Interface mutations in a nanobody designed against a DUF2171 domain-containing protein

The target is a DUF2171 domain-containing protein from Myxococcota, and the sequence used here may represent one domain of it. The site comprises an alanine-rich helical surface and neighbouring loops that carry several acidic side chains.

Target sequence: MAFHVQVGDQLFLEEGGEEIGAVRKVANDHLVVYVEAAGDFVVPGPWVRAAHDGKVVLDPAKVDASFLAAAAGAHERESEEAHRGEA

Starting binder, a 117-residue nanobody (VHH): EVQLVESGGGLVQPGRSLTLSCAASGSIESTNVMGWYRQAPGKQRELVAAIYSGFPASADSVKGRFTISRDNAKNSIYLQMNSLRPEDTALYYCARWRRGSGVPDYWGQGTQVTVSS

The two are predicted to dock like this:
Amino acid sequence: MAFHVQVGDQLFLEEGGEEIGAVRKVANDHLVVYVEAAGDFVVPGPWVRAAHDGKVVLDPAKVDASFLAAAAGAHERESEEAHRGEA
Amino acid sequence: EVQLVESGGGLVQPGRSLTLSCAASGSIESTNVMGWYRQAPGKQRELVAAIYSGFPASADSVKGRFTISRDNAKNSIYLQMNSLRPEDTALYYCARWRRGSGVPDYWGQGTQVTVSS
Repeated sequence: MAFHVQVGDQLFLEEGGEEIGAVRKVANDHLVVYVEAAGDFVVPGPWVRAAHDGKVVLDPAKVDASFLAAAAGAHERESEEAHRGEA
Repeated sequence: EVQLVESGGGLVQPGRSLTLSCAASGSIESTNVMGWYRQAPGKQRELVAAIYSGFPASADSVKGRFTISRDNAKNSIYLQMNSLRPEDTALYYCARWRRGSGVPDYWGQGTQVTVSS
């Protein structure tokens, strides 16, 4: 099974989830991704469950603990606690 | 306001198992990520395990010996620690993420685990 991933594709921690970032670089065996509010991370190929239609969806059962911690902040932007952060 | 209270620590011999518990005072259902950190004397706090909804992940340093789990009905997370080693001796903290800094915004007070002969 081949994944067609391009720079700029949206990144999701799981299918049906919120966007947490974007693909910054595509390499043969990994991606470099930007996670909102957390910066760049290496995503090994095995973490990718699906890639299509400008979206990369990871497998949350395979990602490591530091990536999960980073992704938590990206969800907050979608849930809009942001107004409290501005004050 | 959420408070986190750890329990289950103690003194154990190498090779034994221990289960830590973390009880939250409020609902954790809306919290996507919770986890465990530890801090050994003279060292910085390090991430041990995190759980996204029902998907656990452990840090490389504990290489499948430690497993995090979550029970929303009990507002709790757990850390099953197997094959304990002296280097696992630390104060273990429950943590909750609500911001994108990679640093939890709520911490428990910690529960001590000491692994010694």

All structures and effects described here come from computational prediction, and none is measured. Residues are numbered sequentially along each chain, without an antibody numbering scheme. Each mutant is built on the current lead and compared with it, and all mutations are in the binder.

In the starting model, binder Val33 in CDR1, Leu47 in the framework, Ala50 and Ala57 in CDR2, and Trp97 in CDR3 cover the target surface from Asp64 to Ala72. Two CDR2 aromatics reach the adjacent loops: Tyr52 meets target Leu13 and Glu14, and Phe55 rests on target Pro60 and Ala61.

The predicted effect of p.Val33Thr + p.Trp97Tyr + p.Asp105Ala on the starting binder is to raise affinity. Thr33 keeps the valine's contact with target Ala72 while adding a hydroxyl, and Tyr97 covers target Ala69 and Ala72 as the larger tryptophan does. CDR3 position 105 has no persistent contact in either form. These unchanged contacts do not explain the gain, and this comparison cannot apportion it. The triple mutant becomes the current lead.

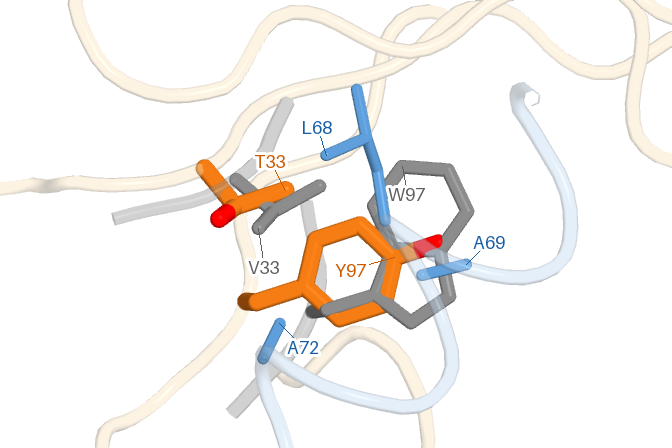
Binder p.Val33Thr + p.Trp97Tyr beside target Leu68, Ala69 and Ala72, with old side chains in gray, new ones in orange and target residues in blue. Each close-up shows one of several predicted models, with close polar atoms joined by dashes; the text counts only contacts that most of the models share.

The p.Tyr52Asn + p.Ala57Pro + p.Arg99Pro substitutions greatly reduce predicted affinity for the target. In the lead, Tyr52 lies against target Leu13, Pro60 and Leu68 and hydrogen-bonds to Glu14, Ala57 sits on target Asp64 and Ala65, and Arg99 in CDR3 forms a salt bridge with target Glu18. The mutant cannot be placed reliably on the target. Loss of the ring, loss of the charge and the backbone constraints of two prolines could all contribute, and none of the mutations is kept.

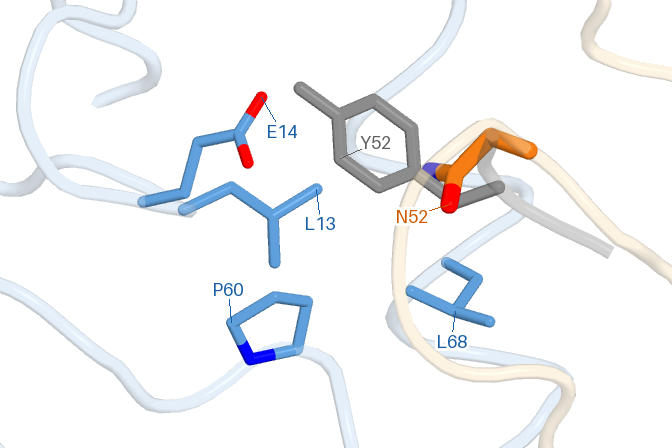
Binder p.Tyr52Asn, superposed on the lead's pose, with target Leu13, Glu14, Pro60 and Leu68.

When placed in the current lead, p.Ser58Tyr shifts modelled binding very unfavorably. Ser58 in CDR2 only grazes target Ala65, yet tyrosine here leaves no dependable binding mode. The ring may be too bulky for the close approach of CDR2 to the helix, or it may disturb the loop itself. A residue with little contact is therefore not necessarily free to vary, and serine stays.

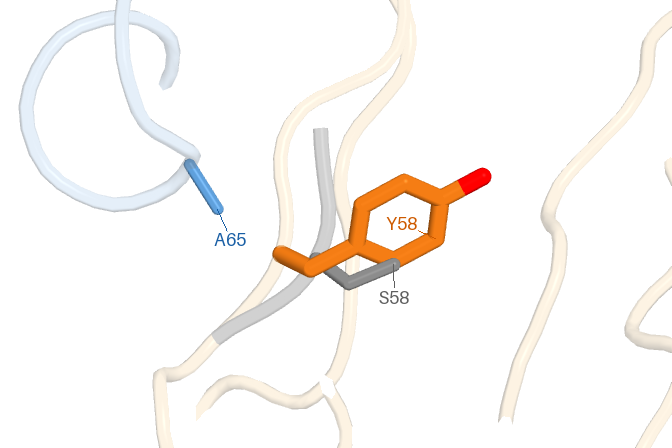
Binder p.Ser58Tyr, superposed on the lead's pose, with target Ala65.

The p.Tyr52Asn + p.Ser58Gly + p.Tyr97Met mutant is predicted to bind the target worse. Asn52 touches target Leu68 and hydrogen-bonds to its backbone but lacks the tyrosine's reach to Leu13, Glu14 and Pro60. Met97 retains target Ala72 and loses Ala69, while Gly58, like serine, only brushes target Ala65. The binder also moves, separating its Ala57 from target Asp64. Reduced aromatic coverage is a plausible cause, and the lead is unchanged.

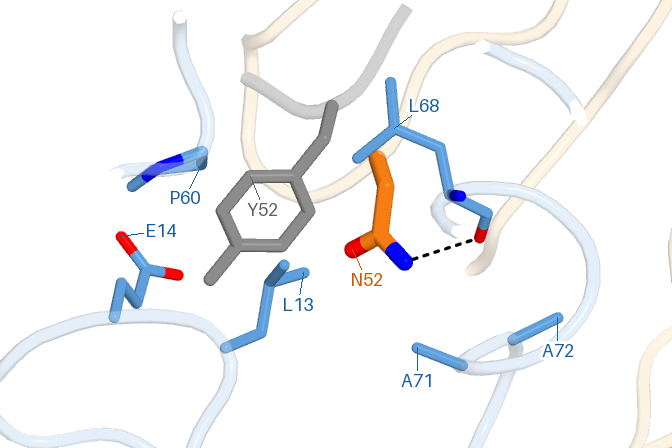
Binder p.Tyr52Asn with target Leu13, Glu14, Pro60, Leu68, Ala71 and Ala72.

Given p.Ala57Trp + p.Gly100Gln, the binder is expected to bind far worse. The methyl group of Ala57 fits against target Asp64 and Ala65 in the lead, and Gly100 in CDR3 skims target Gly73 and Glu76. No credible complex emerges for the mutant, which is set aside. Both mutations enlarge small residues near the target, suggesting crowding at one or both positions.

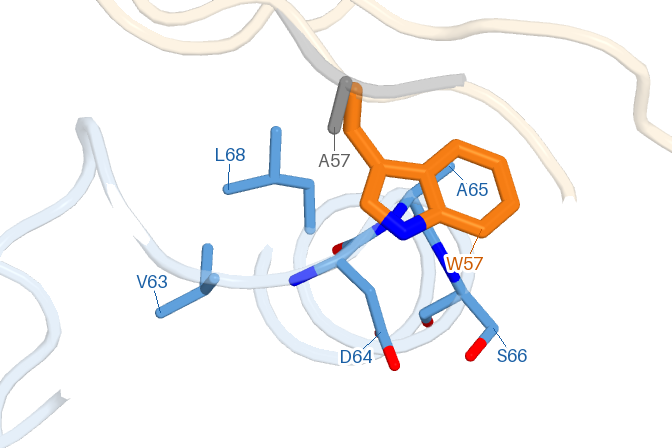
Binder p.Ala57Trp, superposed on the lead's pose, with target Val63, Asp64, Ala65, Ser66 and Leu68.

For p.Arg99Gln + p.Ser101Leu + p.Gly102Pro, all in CDR3, the prediction is a gain in affinity. Gln99 stays against target Glu76 but gives up the salt bridge to Glu18. Leu101 makes only glancing contact with target Ala72 and Gly73, and the main-chain hydrogen bond between Ser101 and target Gly73 is gone. Pro102, however, settles on target Ala37 and Ala38, whereas glycine scarcely reaches Ala69 and Gly73. Its nonpolar ring and restricted backbone may outweigh the lost polar contacts. This mutant becomes the current lead.

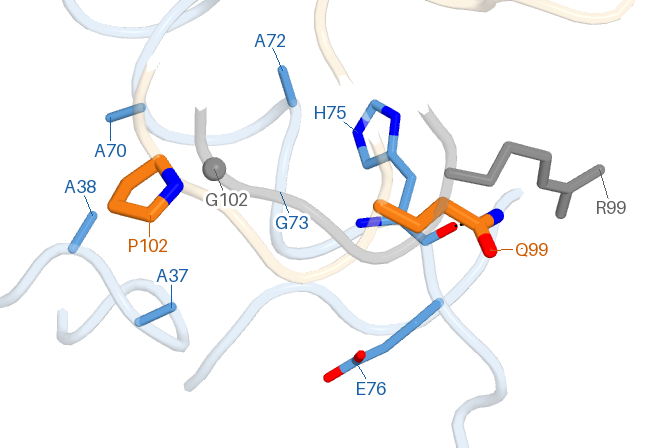
Binder p.Arg99Gln + p.Gly102Pro with target Ala37, Ala38, Ala70, Ala72, Gly73, His75 and Glu76.

The computed effect of p.Gln99Arg + p.Leu101Ser is to raise affinity. Where glutamine contacts only target Glu76, Arg99 regains the Glu18 salt bridge, hydrogen-bonds to the backbone of target Ala74 and Glu76, and lies along His75, Glu76 and Glu78. A long cationic side chain plausibly suits this acidic region, while Ser101 stays marginal to target Ala37 and Gly73. Elsewhere, binder Asn32 gains a hydrogen bond to the backbone of target His75, binder Ala50 meets target Leu68, and Pro102 meets target Ala70. The mutant is carried forward. It differs from the earlier triple-mutant lead only by p.Gly102Pro, so the net gain across these two steps belongs to the proline.

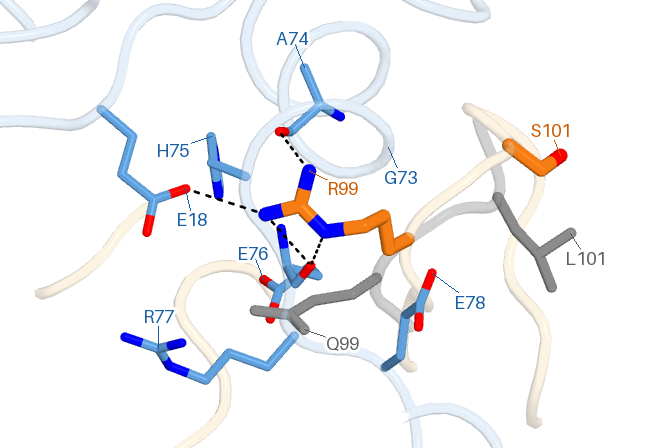
Binder p.Gln99Arg + p.Leu101Ser with target Glu18 and Gly73 through Glu78.

The p.Thr33Val substitution sharply reduces predicted affinity. Both residues contact target Ala72, but valine lacks the backbone hydrogen bond that links Thr33 with target Glu76. The binder shifts and its Asn32 loses both packing and hydrogen bonds to target His75, which a new salt bridge from Arg99 to target Glu76 does not offset. Because threonine and valine are nearly the same shape, the hydroxyl probably helps position CDR1 against this segment. Thr33 is retained.

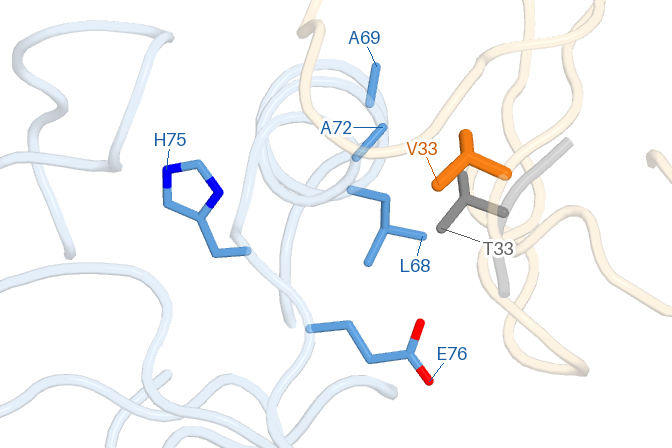
Binder p.Thr33Val with target Leu68, Ala69, Ala72, His75 and Glu76.

Introduced into the current lead, p.Asn32Thr + p.Phe55Ile + p.Ser58Leu causes a large unfavorable shift in modelled binding. In the lead, Asn32 is hydrogen-bonded to target His75 and Glu76, Phe55 covers target Pro60 and Ala61, and Ser58 sits at the edge of target Ala65. The mutant has no well-defined placement and is dropped. Altered hydrogen-bond geometry, loss of a flat ring against proline and added bulk at position 58 are possible causes that cannot be separated.

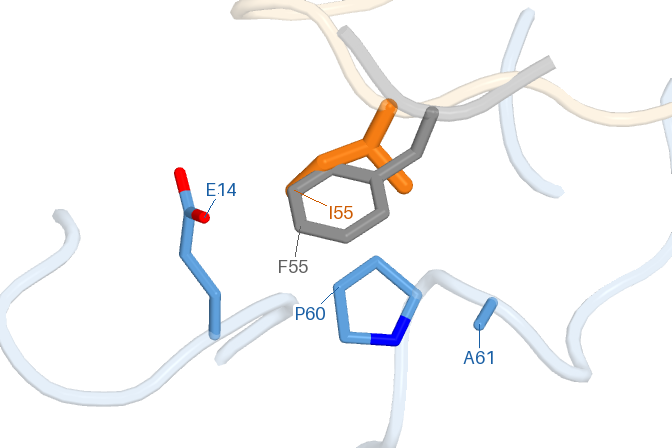
Binder p.Phe55Ile with target Glu14, Pro60 and Ala61.

The p.Tyr52Arg + p.Arg99Lys + p.Ser101Ile mutant is computed to bind much worse. Its orientation is too uncertain to assign contacts. Arginine removes the ring of Tyr52, which in this lead also touches target His75. Lysine keeps the charge at position 99 but lacks the guanidinium group that can engage several acceptors at once, and isoleucine adds bulk where serine hardly meets the target. Any of these may matter, and the lead stands.

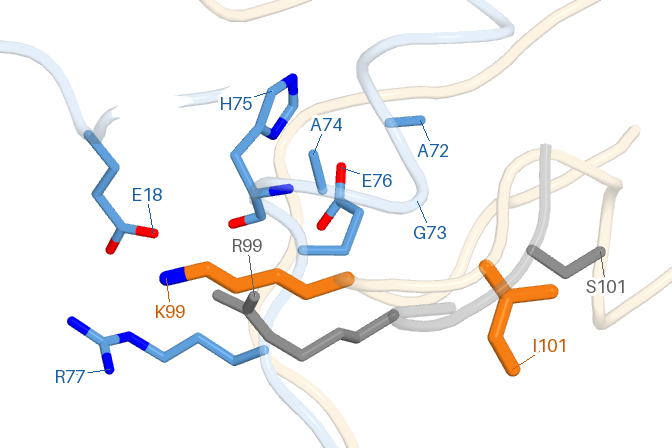
Binder p.Arg99Lys + p.Ser101Ile, superposed on the lead's pose, with target Glu18 and Ala72 through Arg77.

If the binder carries p.Ala57Met + p.Pro102Phe, it is expected to bind far worse. Ala57 fits against target Asp64 and Ala65 in the lead, and Pro102 against target Ala38 and Ala70. The mutant yields no trustworthy pose and is not kept. These surfaces may offer too little depth for larger side chains, even hydrophobic ones, and phenylalanine also releases the proline's constraint on CDR3.

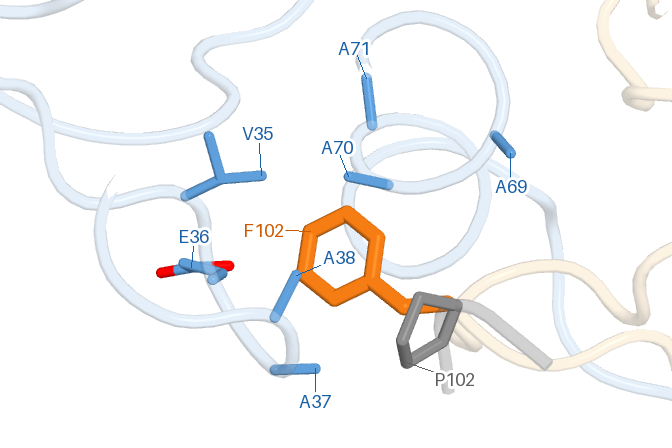
Binder p.Pro102Phe, superposed on the lead's pose, with target Val35 through Ala38 and Ala69 through Ala71.

For p.Ser101Gly + p.Pro102Thr, the prediction is a large loss of affinity. Gly101 remains peripheral, near target Gly73 and Glu76, and Thr102 contacts target Ala37 in place of Ala38 and Ala70. Binder Asn32 again loses its hold on target His75. A more flexible CDR3 may support the CDR1 contacts less well, although the two mutations are not separated. The lead keeps Ser101 and Pro102.

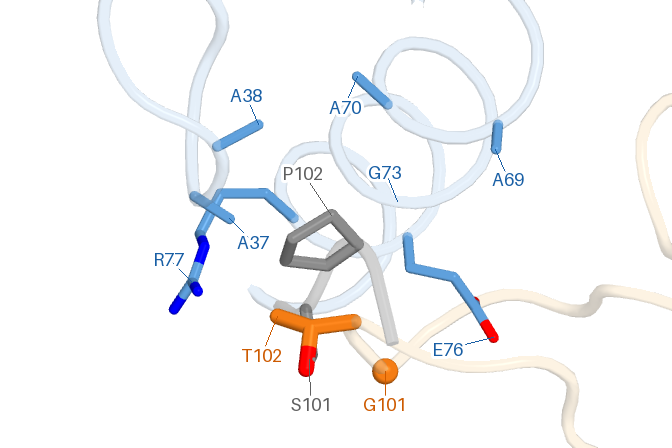
Binder p.Ser101Gly + p.Pro102Thr with target Ala37, Ala38, Ala69, Ala70, Gly73, Glu76 and Arg77.

The modelled effect of p.Thr33Asn + p.Tyr52Pro + p.Ser58Ile is to lower affinity greatly. The mutations replace the threonine that meets target Ala72 and Glu76, remove the ring that spans target Leu13, Glu14, Pro60, Leu68 and His75, and enlarge the residue beside target Ala65. With no reliable complex to inspect, their individual roles remain unresolved, and none is adopted.

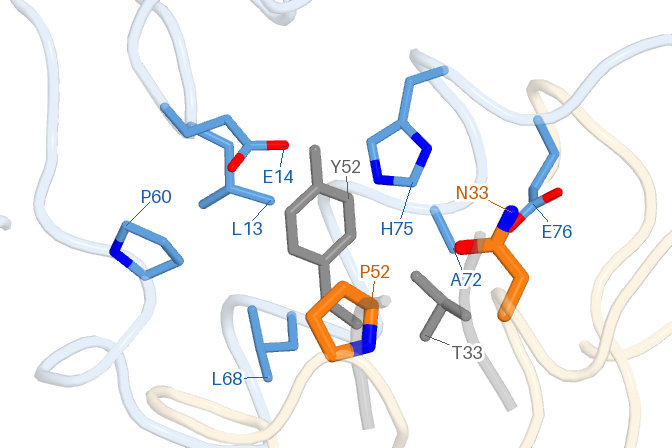
Binder p.Thr33Asn + p.Tyr52Pro, superposed on the lead's pose, with target Leu13, Glu14, Pro60, Leu68, Ala72, His75 and Glu76.

The p.Ser53Asn substitution enhances predicted affinity for the target. Ser53 in CDR2 has no lasting contact, whereas Asn53 hydrogen-bonds to target Glu14, already a partner of binder Tyr52. The longer amide side chain probably brings a donor within reach of this acidic residue. The gain comes despite loss of the contact between binder Ala50 and target Leu68, and the mutant becomes the current lead.

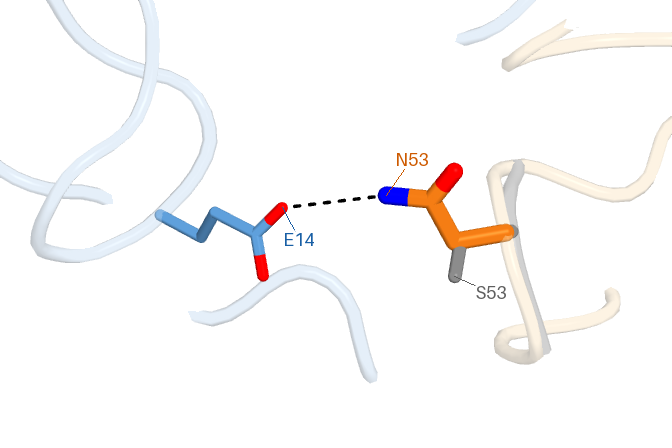
Binder p.Ser53Asn with target Glu14.

In the current lead, p.Tyr52Asn + p.Ala57Met shifts computed binding strongly for the worse. The broad contact of Tyr52 and the close fit of Ala57 on target Asp64 and Ala65 give way to an undetermined pose, and the mutant is discarded. Since Asn52 permits a defined complex in an earlier mutant that retains Ala57, added bulk at position 57 may compound the loss of the ring, though the backgrounds differ.

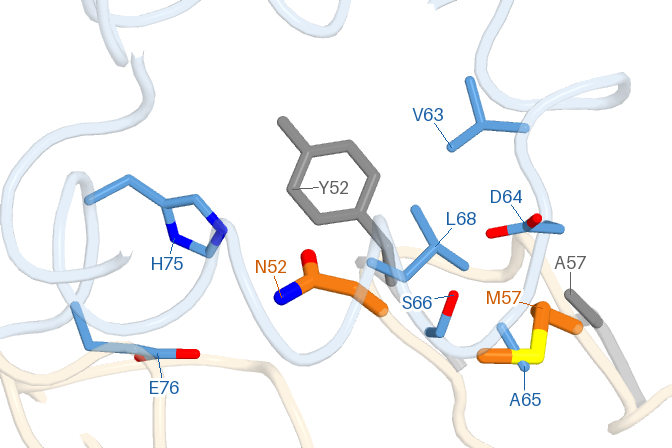
Binder p.Tyr52Asn + p.Ala57Met, superposed on the lead's pose, with target Val63 through Ser66, Leu68, His75 and Glu76.

The p.Tyr97Trp mutant is predicted to bind the target far worse. Both rings cover target Ala69 and Ala72, and the only contact lost is the packing of binder Asn32 against target Glu76. The larger indole may displace CDR1 slightly, but the contacts do not account for the size of the effect. Tyr97 is retained.

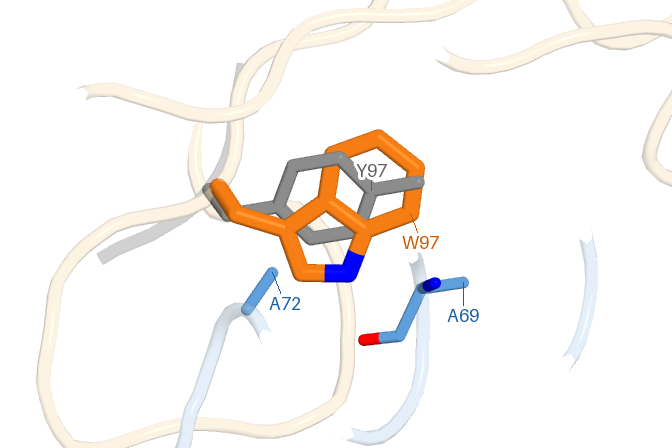
Binder p.Tyr97Trp, with the lead superposed on the mutant's pose, beside target Ala69 and Ala72.

The best design overall is the starting binder with p.Val33Thr + p.Ser53Asn + p.Trp97Tyr + p.Gly102Pro + p.Asp105Ala. Its predicted binding is far better than that of the start, and its interface is modelled with confidence.

Final sequence: EVQLVESGGGLVQPGRSLTLSCAASGSIESTNTMGWYRQAPGKQRELVAAIYNGFPASADSVKGRFTISRDNAKNSIYLQMNSLRPEDTALYYCARYRRGSPVPAYWGQGTQVTVSS

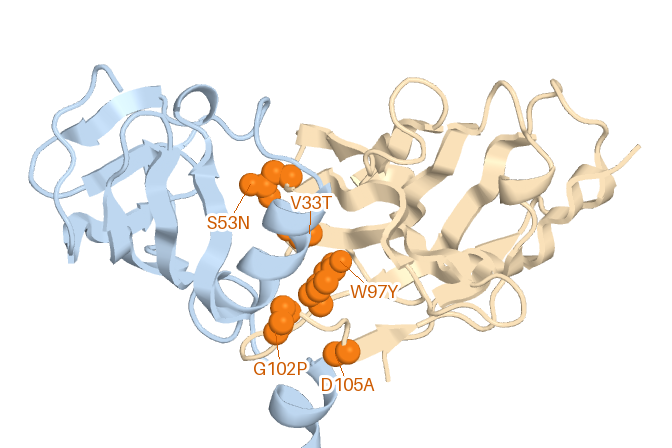
The whole final complex, with the target in pale blue, the binder in pale orange and side chains that differ from the start as orange spheres.

The predictions favor a binder that meets the target's alanine-rich surface with closely fitting side chains. Thr33 is preferred to valine and Tyr97 to tryptophan over target Ala72, and Pro102, beside target Ala38 and Ala70, is preferred to glycine. Binder Leu47 and a small Ala57 cover the region around target Ala65, while the aromatic Tyr52 and Phe55 reach the neighbouring loops. The evidence for positions 52, 55 and 57 comes from contacts and combined mutations, and Leu47 is never varied.

At the acidic margins, the predictions favor hydrogen-bond donors and a positive charge: Tyr52 and Asn53 for target Glu14, Arg99 for target Glu18 and the nearby backbone, and Asn32 for target His75 and Glu76. Binder Ser30, Arg98, Gly100 and Tyr106 extend this edge through contacts among target Gly73, Arg77 and Ser79. The changes to avoid are those that recur in mutants with poorer predicted binding, namely enlarging binder position 57 or 58, removing the Tyr52 ring, replacing Pro102, and loosening the hold of Asn32 on target His75 and Glu76.